The starting design was a 115-residue nanobody directed against an 8-oxo-dGTP diphosphatase from Planctomycetota. Residues are numbered sequentially along each chain, not by an antibody scheme.

Target sequence, possibly a single domain of the enzyme: MKPYGLGVKAIINDSHGQILLLRRSAQSKRFAGTWEFPGGKVDAGEAFDAALLREVAEETGLTIALDKVAGATHYEMPEIRLAVLFIEARLEAGEVRLSDEHDDYCWVPPGELAHLDMSEQLHEFIVDYLQRGGRQGV

Starting nanobody: QVQLQESGGGLVQAGGSLRLSCAVSGIIFSRRLLYWYRQAPGKQRELVAIINRDGRTVYADSAKGRFTISRDNTKNTVYLQMDNLKPEDTAVYYCNARGDGKGYWGQGTQVTVSS

A model of the two together, with the target as the first chain:
Amino acid sequence: MKPYGLGVKAIINDSHGQILLLRRSAQSKRFAGTWEFPGGKVDAGEAFDAALLREVAEETGLTIALDKVAGATHYEMPEIRLAVLFIEARLEAGEVRLSDEHDDYCWVPPGELAHLDMSEQLHEFIVDYLQRGGRQGV
Amino acid sequence: QVQLQESGGGLVQAGGSLRLSCAVSGIIFSRRLLYWYRQAPGKQRELVAIINRDGRTVYADSAKGRFTISRDNTKNTVYLQMDNLKPEDTAVYYCNARGDGKGYWGQGTQVTVSS
């Protein structure tokens, strides 16, 4: 049976209320060229909040402050079952500097999140998130 | 194999209505999010509406208040009711479903709205 993993994603808000999205590299094994929140898998023995801060720093060079859990989703993939937590965050410092894993970024108003080409799982979260009044603008 | 087949497009005068249908086979329809996109000549394909498996919806600003996405899980069909149509709604409309980082698209149906 395939293992279970934990992923963490940051909904990073700038001072204008816009949210950061990253576009996966065209070379990605899955979901190439689709948009996602910064974040990644939690390593064995790593606290999920530390993992998220590490992943955001690695992927974007940003310093963020975590706020609250906004929701979750689940990916069923051939080699792993991945539960993903979405955590709201504020931008504290830095300018986006991408790793090789992503080839573009954008800051968008919350009402435009669903317009981006994303996985079904991210759209599932976003539809519920916007309707619950997380970040107003749908 | 997964198949999505749009229908219901056509020529309509501004202010008119059309109802698009998309019949879906080859997937577990009730467990999927369903999407409508559109593409006008020379423009990028854009989202029109999303409906999740529980019936919750999101609309593009251009569609909000005029278009209604719905689904019938007994017929494996997703619909787009388009009211108060405008010339800028002229496009090929596509239904879409996704899984495992892959998209499944229909062939599209042409909607033309005359002045």
């Amino acid at each position: 049976m395939k293992p279970y993993g934990l992923g963490v994603k940051a909904i990073i808000n700038d001072s204008h209320g816009q949210i950061l999205l990253l576009r996966r590299s065209a070379q990605s094994k899955r979901f190439a060229g689709t948009w996602e929140f910064p974040g990644g898998k939690v390593d064995a023995g790593e606290a999920f909040d530390a993992a998220l801060l590490r992943e955001v720093a690695e992927e974007t060079g940003l310093t963020i402050a975590l706020d609250k859990v906004a929701g979750a989703t689940h990916y069923e993939m051939p080699e792993i079952r991945l539960a993903v937590l979405f955590i709201e965050a504020r931008l504290e410092a830095g300018e986006v500097r991408l790793s090789d894993e992503h080839d573009d970024y954008c800051w968008v108003p919350p009402g435009e999140l669903a317009h981006l080409d994303m996985s079904e799982q991210l759209h599932e979260f976003i539809v519920d998130y916007l309707q619950r009044g997380g970040r107003q603008g749908v | 194999q997964v198949q999505l087949q749009e229908s219901g497009g056509g020529l309509v005068q501004a202010g008119g209505s059309l109802r698009l249908s998309c019949a879906v086979s080859g997937i577990i329809f009730s467990r999927r999010l369903l999407y409508w996109y559109r593409q006008a000549p020379g423009k990028q394909r854009e989202l029109v509406a999303i409906i999740n498996r529980d019936g919750r919806t999101v609309y593009a600003d251009s569609a909000k208040g005029r278009f209604t996405i719905s689904r019938d899980n007994t017929k494996n069909t997703v619909y787009l009711q388009m009211d108060n149509l405008k010339p800028e709604d002229t496009a090929v409309y596509y239904c879409n479903a996704r899984g495992d980082g892959k998209g499944y698209w229909g062939q599209g149906t042409q909607v033309t709205v005359s002045s």

The nanobody sat against a largely helical, acid-rich surface. In CDR1, R32 formed a salt bridge with target E120, L33 lay against E120, H123 and E124, and Y35 hydrogen-bonded to H123. In CDR2, R53 and R56 paired with target E124 and D128, the T57 backbone bonded to Q131, and I50 and V58 rested on H123 and V127, respectively. Framework L47 covered target A114 and H115, while R98 of CDR3 reached D117 and M118 in a loop.

All structures, and all judgments of whether a substitution strengthened, weakened or maintained binding, came from computation rather than measurement. Each candidate was made from, and compared with, the best design so far.

## Candidate 1: R53→S

The CDR2 substitution R53→S was predicted to destabilize the complex severely. Arginine had formed a salt bridge with target E124, and with serine no reliable binding pose emerged. A short, neutral side chain presumably could not replace that long-reaching positive charge.

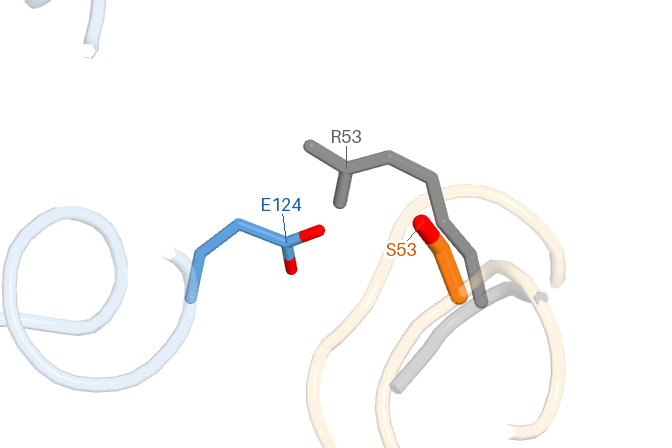
R53→S beside target E124, overlaid on the earlier pose, with the old side chain gray, the new one orange and target residues blue. The close-ups each come from a single predicted structure, whose polar contacts are dashed; a bond that most other predictions lack is treated as absent in the text.

## Candidate 2: L33→Y

In CDR1, L33→Y was expected to hurt badly. Leucine had nestled against target E120, H123 and E124 while its backbone hydrogen-bonded to E120. The tyrosine variant could not be placed with confidence, perhaps because its ring was too bulky for this spot.

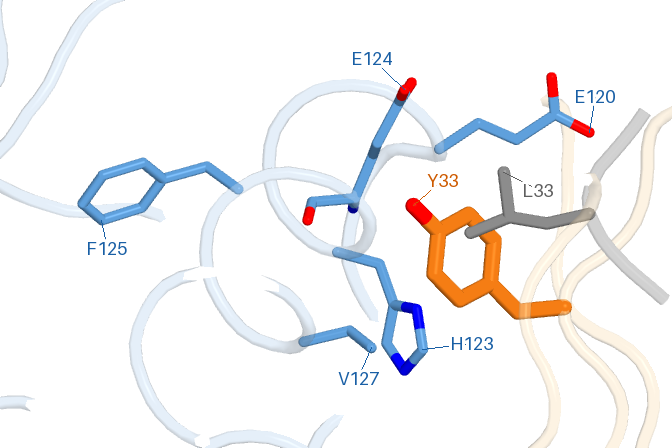
L33→Y with target E120, H123, E124, F125 and V127.

## Candidate 3: L33→V

A smaller residue at the same site, L33→V, was also predicted to be strongly destabilizing. No dependable pose was found. Valine is hydrophobic but shorter, and may have fallen short of the surface that leucine covered on target E120, H123 and E124.

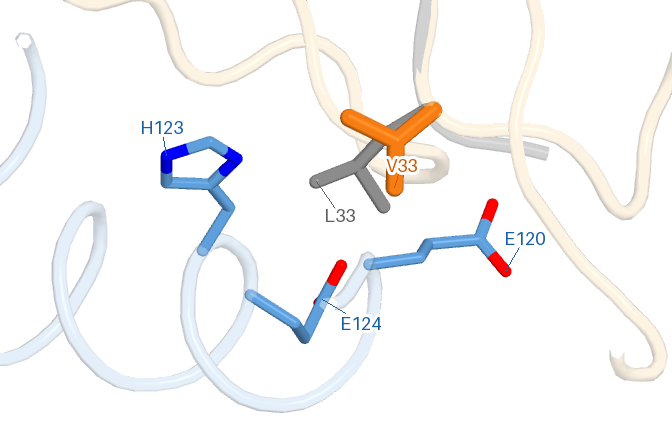
L33→V, overlaid on the earlier pose, with target E120, H123 and E124.

## Candidate 4: R32→S

Shortening the neighbouring CDR1 residue, R32→S, was expected to hurt considerably. The substitution removed the charge that had paired with target E120, and the binding mode became uncertain, suggesting that this salt bridge helped anchor the loop.

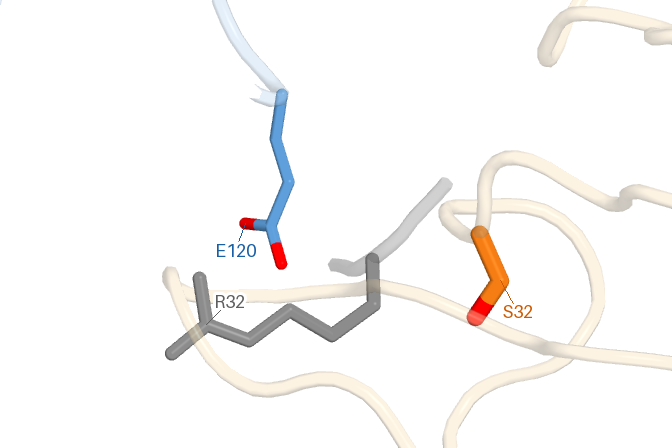
R32→S near target E120.

## Candidate 5: R98→W

For R98→W in CDR3, the prediction was a large destabilization. Arginine had formed a salt bridge with target D117 and a hydrogen bond to the M118 backbone. Tryptophan gave no trustworthy pose, which could reflect its bulk, the lost charge or both.

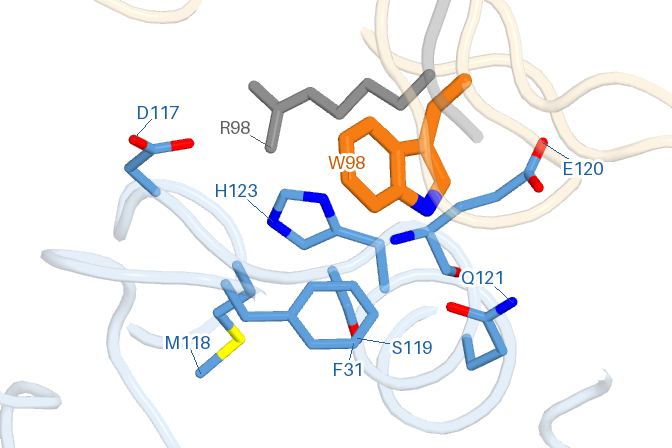
R98→W, overlaid on the earlier pose, among target residues including F31, D117, M118 and E120.

## Candidate 6: R31→L

The CDR1 substitution R31→L was predicted to leave stability essentially unchanged, and it was not kept. Both side chains only grazed target E120. Unlike the adjacent R32, this arginine had no salt bridge to lose.

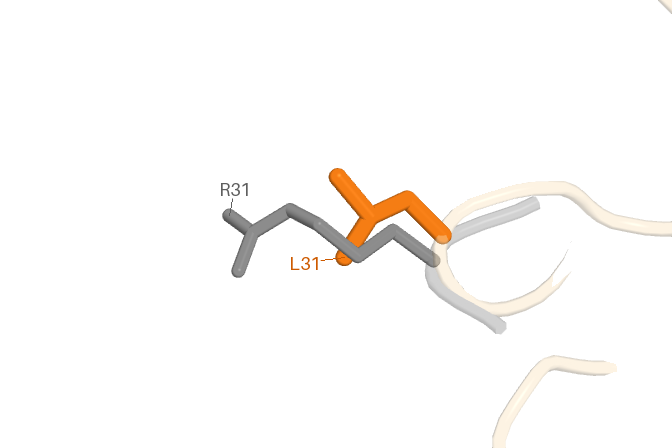
R31→L, with no target residue near enough to be drawn.

## Candidate 7: R32→N

R32→N was expected to hurt, though less than serine had. Asparagine can donate hydrogen bonds, but it lacks the length and charge with which arginine engaged target E120, and the pose was again unresolved. Both replacements pointed to a need for that ion pair.

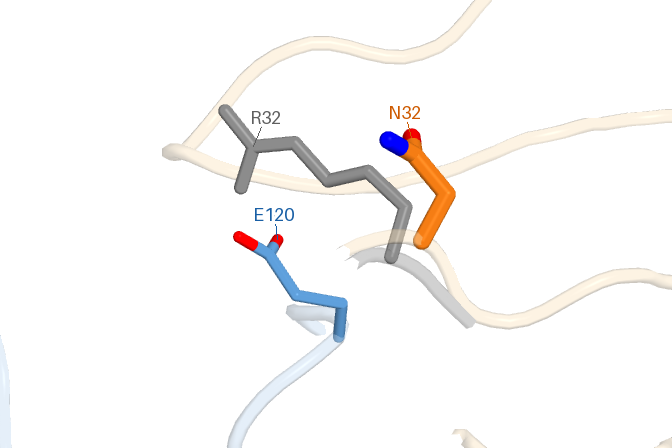
R32→N near target E120.

## Candidate 8: G103→K

In CDR3, G103→K was predicted to stabilize the complex substantially, and this candidate became the best design so far. Glycine had made no consistent contact, whereas lysine formed a salt bridge with target D117. That aspartate already paired with the binder's R98, and apparently had room for another positive partner.

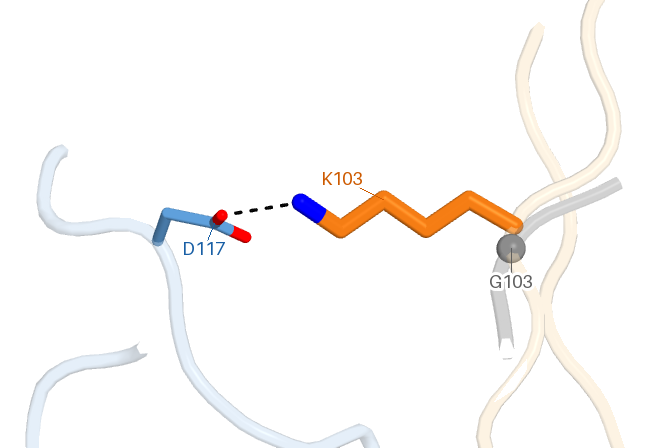
G103→K with target D117.

## Candidate 9: G101→E

Also in CDR3, G101→E was expected to help, and it was carried forward alongside K103. Glycine had only brushed target F31. Glutamate lay against R30 and F31 and formed a salt bridge with R30. The gain probably came from matching a basic loop beside the otherwise acidic site.

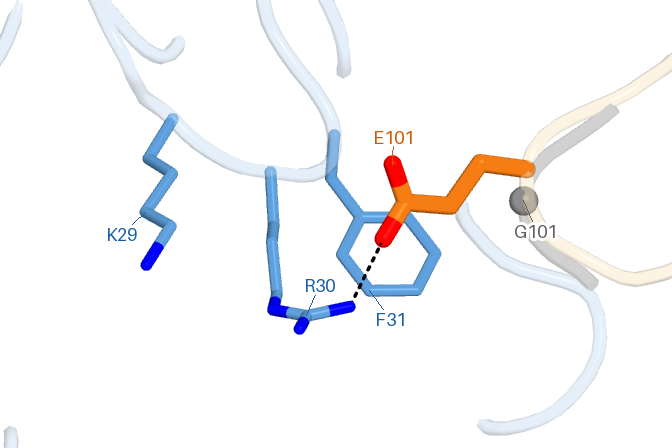
G101→E with target K29, R30 and F31.

## Candidate 10: V58→F

Enlarging a CDR2 side chain, V58→F, was predicted to stabilize the complex and was retained with E101 and K103. Valine had touched target V127 and L130. Phenylalanine gave up V127, kept L130 and extended to A114 and H115.

Elsewhere, binder N52 settled against target E124 and hydrogen-bonded to its backbone, while binder E101 gained a bond to the F31 backbone. The benefit may therefore have combined broader packing with a better seating of the loops.

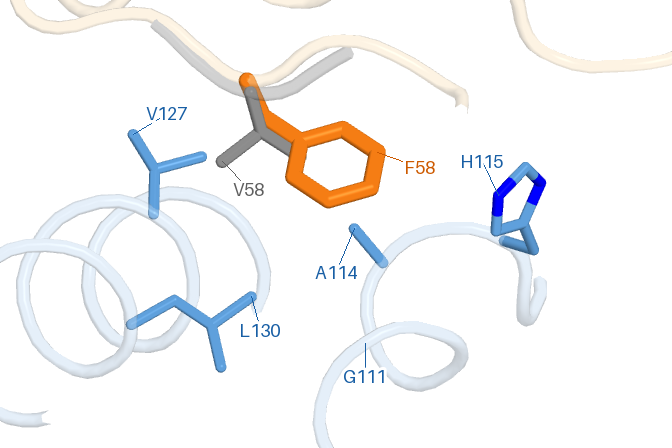
V58→F with target G111, A114, H115, V127 and L130.

## Candidate 11: L33→V

Tested again in this new background, L33→V was still expected to hurt greatly. As before, leucine's fit against target E120, H123 and E124 gave way to an uncertain pose. The contacts gained elsewhere evidently did not compensate.

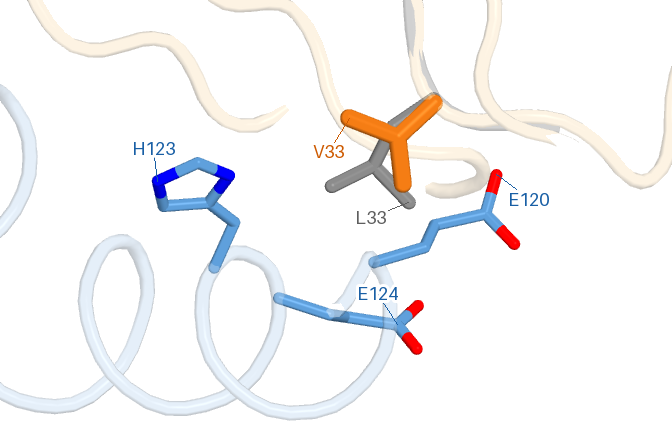
L33→V, overlaid on the earlier pose, beside target E120, H123 and E124.

## Candidate 12: N52→R

A large destabilization was predicted for N52→R in CDR2. Asparagine had fitted against target E124 and V127, bonding to the E124 backbone, and arginine yielded no convincing pose. Although the nearby acids might seem to invite a positive charge, the space probably suited only a compact side chain.

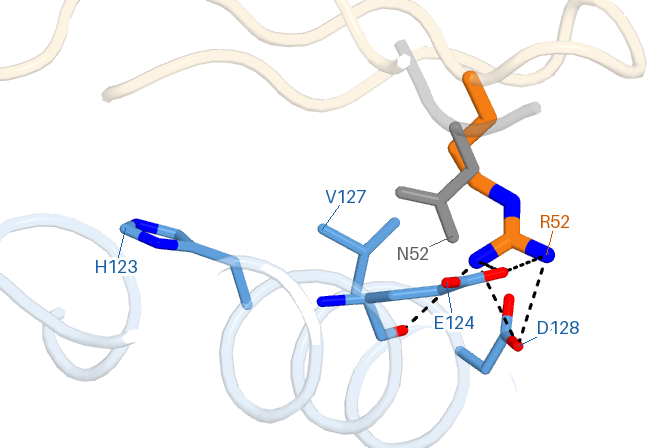
N52→R with target H123, E124, V127 and D128.

## Candidate 13: T57→Y

T57→Y, in CDR2, was expected neither to help nor to hurt appreciably, and threonine stayed. The backbone hydrogen bond to target Q131 persisted, and another appeared to Q136 without clear benefit. A position that binds through its main chain can plausibly accept quite different side chains.

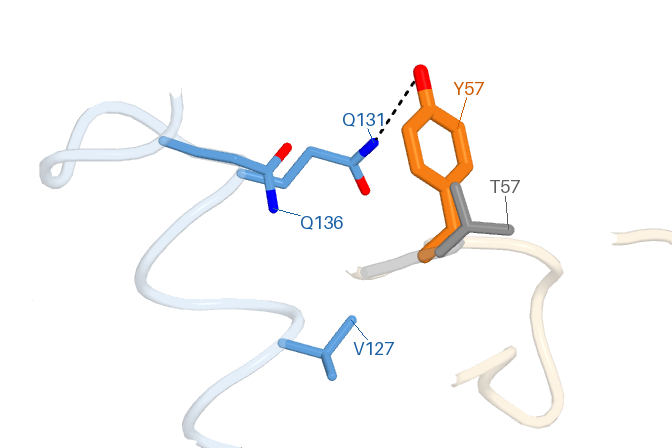
T57→Y with target V127, Q131 and Q136.

## Candidate 14: R56→K

The conservative CDR2 substitution R56→K was predicted to preserve stability and was not adopted. Lysine kept both the salt bridge with target D128 and the packing against D128 and Q131. Arginine's proximity to the like-charged target R132 disappeared, with no evident advantage.

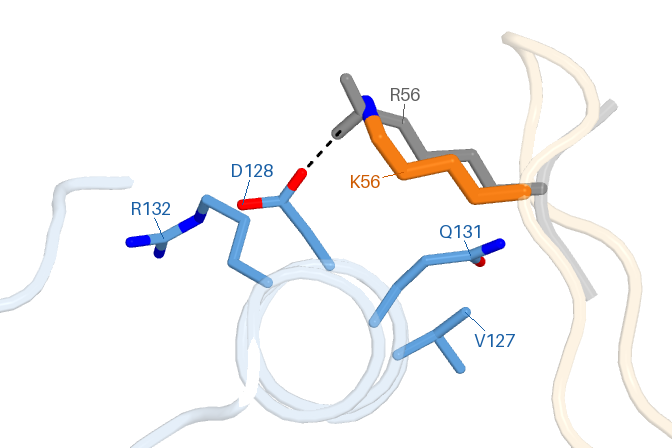
R56→K with target V127, D128, Q131 and R132.

## Candidate 15: E101→F

In CDR3, E101→F was expected to hurt a great deal. Phenylalanine still lay against target R30 and F31, but the salt bridge to R30 and the hydrogen bond to the F31 backbone were gone. Glutamate's value thus seemed to lie in its polar interactions more than in covering the surface.

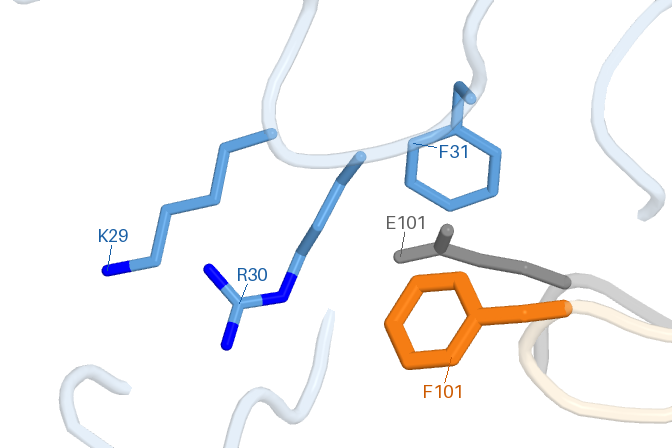
E101→F with target K29, R30 and F31.

## Candidate 16: R56→Y

R56→Y was predicted to destabilize the complex markedly. Tyrosine retained contact with target Q131 but lost D128 and its salt bridge. Binder N52 also lost its bond to the E124 backbone, and binder D54 came close to the like-charged E124. Given that lysine was tolerated, position 56 appeared to need a positive charge.

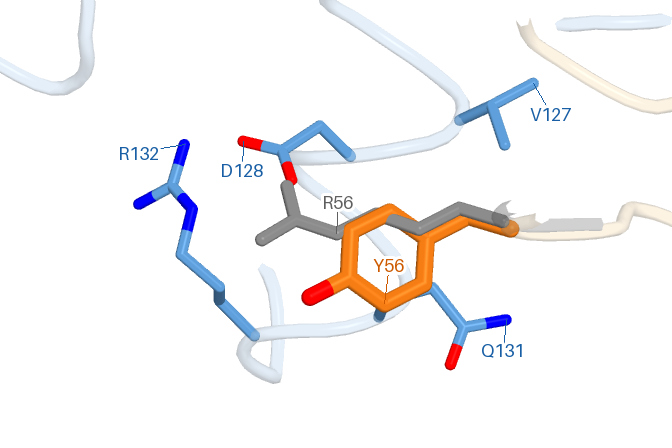
R56→Y with target V127, D128, Q131 and R132.

## Candidate 17: L33→I

Exchanging leucine for its isomer, L33→I, was expected to hurt severely. No credible pose remained to preserve the contacts with target E120, H123 and E124. Isoleucine, like valine, branches next to the backbone, so these results and that of tyrosine suggested a requirement for leucine's particular shape.

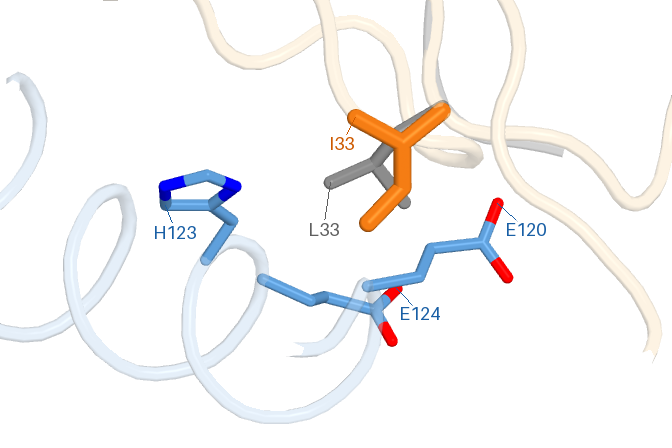
L33→I, overlaid on the earlier pose, with target E120, H123 and E124.

## Candidate 18: R98→Y

With R98→Y in CDR3, predicted stability hardly changed, and arginine was kept. Tyrosine lost the salt bridge to target D117 but maintained the bond to the M118 backbone and added packing against E120. Binder E101 meanwhile lost its packing against R30 and its bond to the F31 backbone.

K103, absent when tryptophan was tried, may have made the charge at 98 dispensable. Because both residue and background differed, that explanation remained untested.

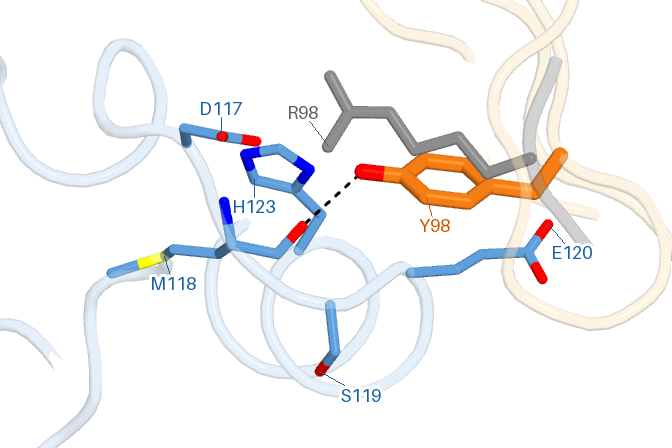
R98→Y with target D117, M118, S119, E120 and H123.

## The resulting design

The best design overall was candidate 10, carrying V58→F, G101→E and G103→K. Its interface was modelled with confidence, and it was predicted to form a far more stable complex than the starting nanobody.

Final sequence: QVQLQESGGGLVQAGGSLRLSCAVSGIIFSRRLLYWYRQAPGKQRELVAIINRDGRTFYADSAKGRFTISRDNTKNTVYLQMDNLKPEDTAVYYCNARGDEKKYWGQGTQVTVSS

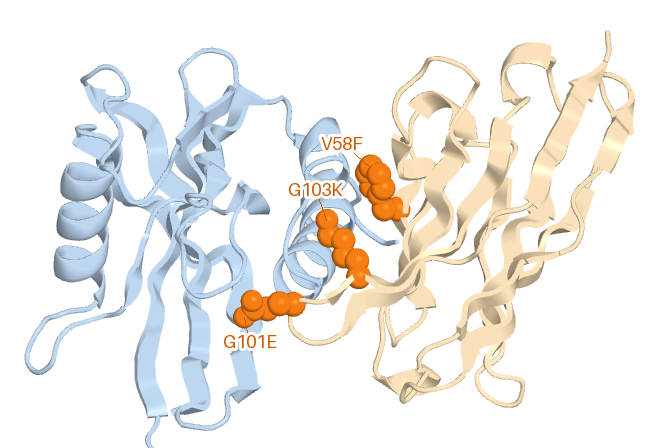
The whole final complex, with the target pale blue, the binder pale orange and the side chains that differ from the start as orange spheres.

The predictions favored a binder that answered the target's charges position by position: arginines at 32 and 53 for target E120 and E124, arginine or lysine at 56 for D128, lysine at 103 for D117, and glutamate at 101 for R30. Among these ion pairs, they favored a close fit, with leucine at 33 against E120, H123 and E124, a compact asparagine at 52, and phenylalanine at 58 across A114, H115 and L130. Binder Y35, L47 and I50 also lined the interface but were never varied.

Positions 31 and 57 tolerated the substitutions tried, as did 98 for tyrosine with K103 present. The changes to avoid, according to the predictions, were neutral residues at 32, 53, 56 or 101, arginine at 52, tryptophan at 98 (tested only without K103), and even close relatives of leucine at 33.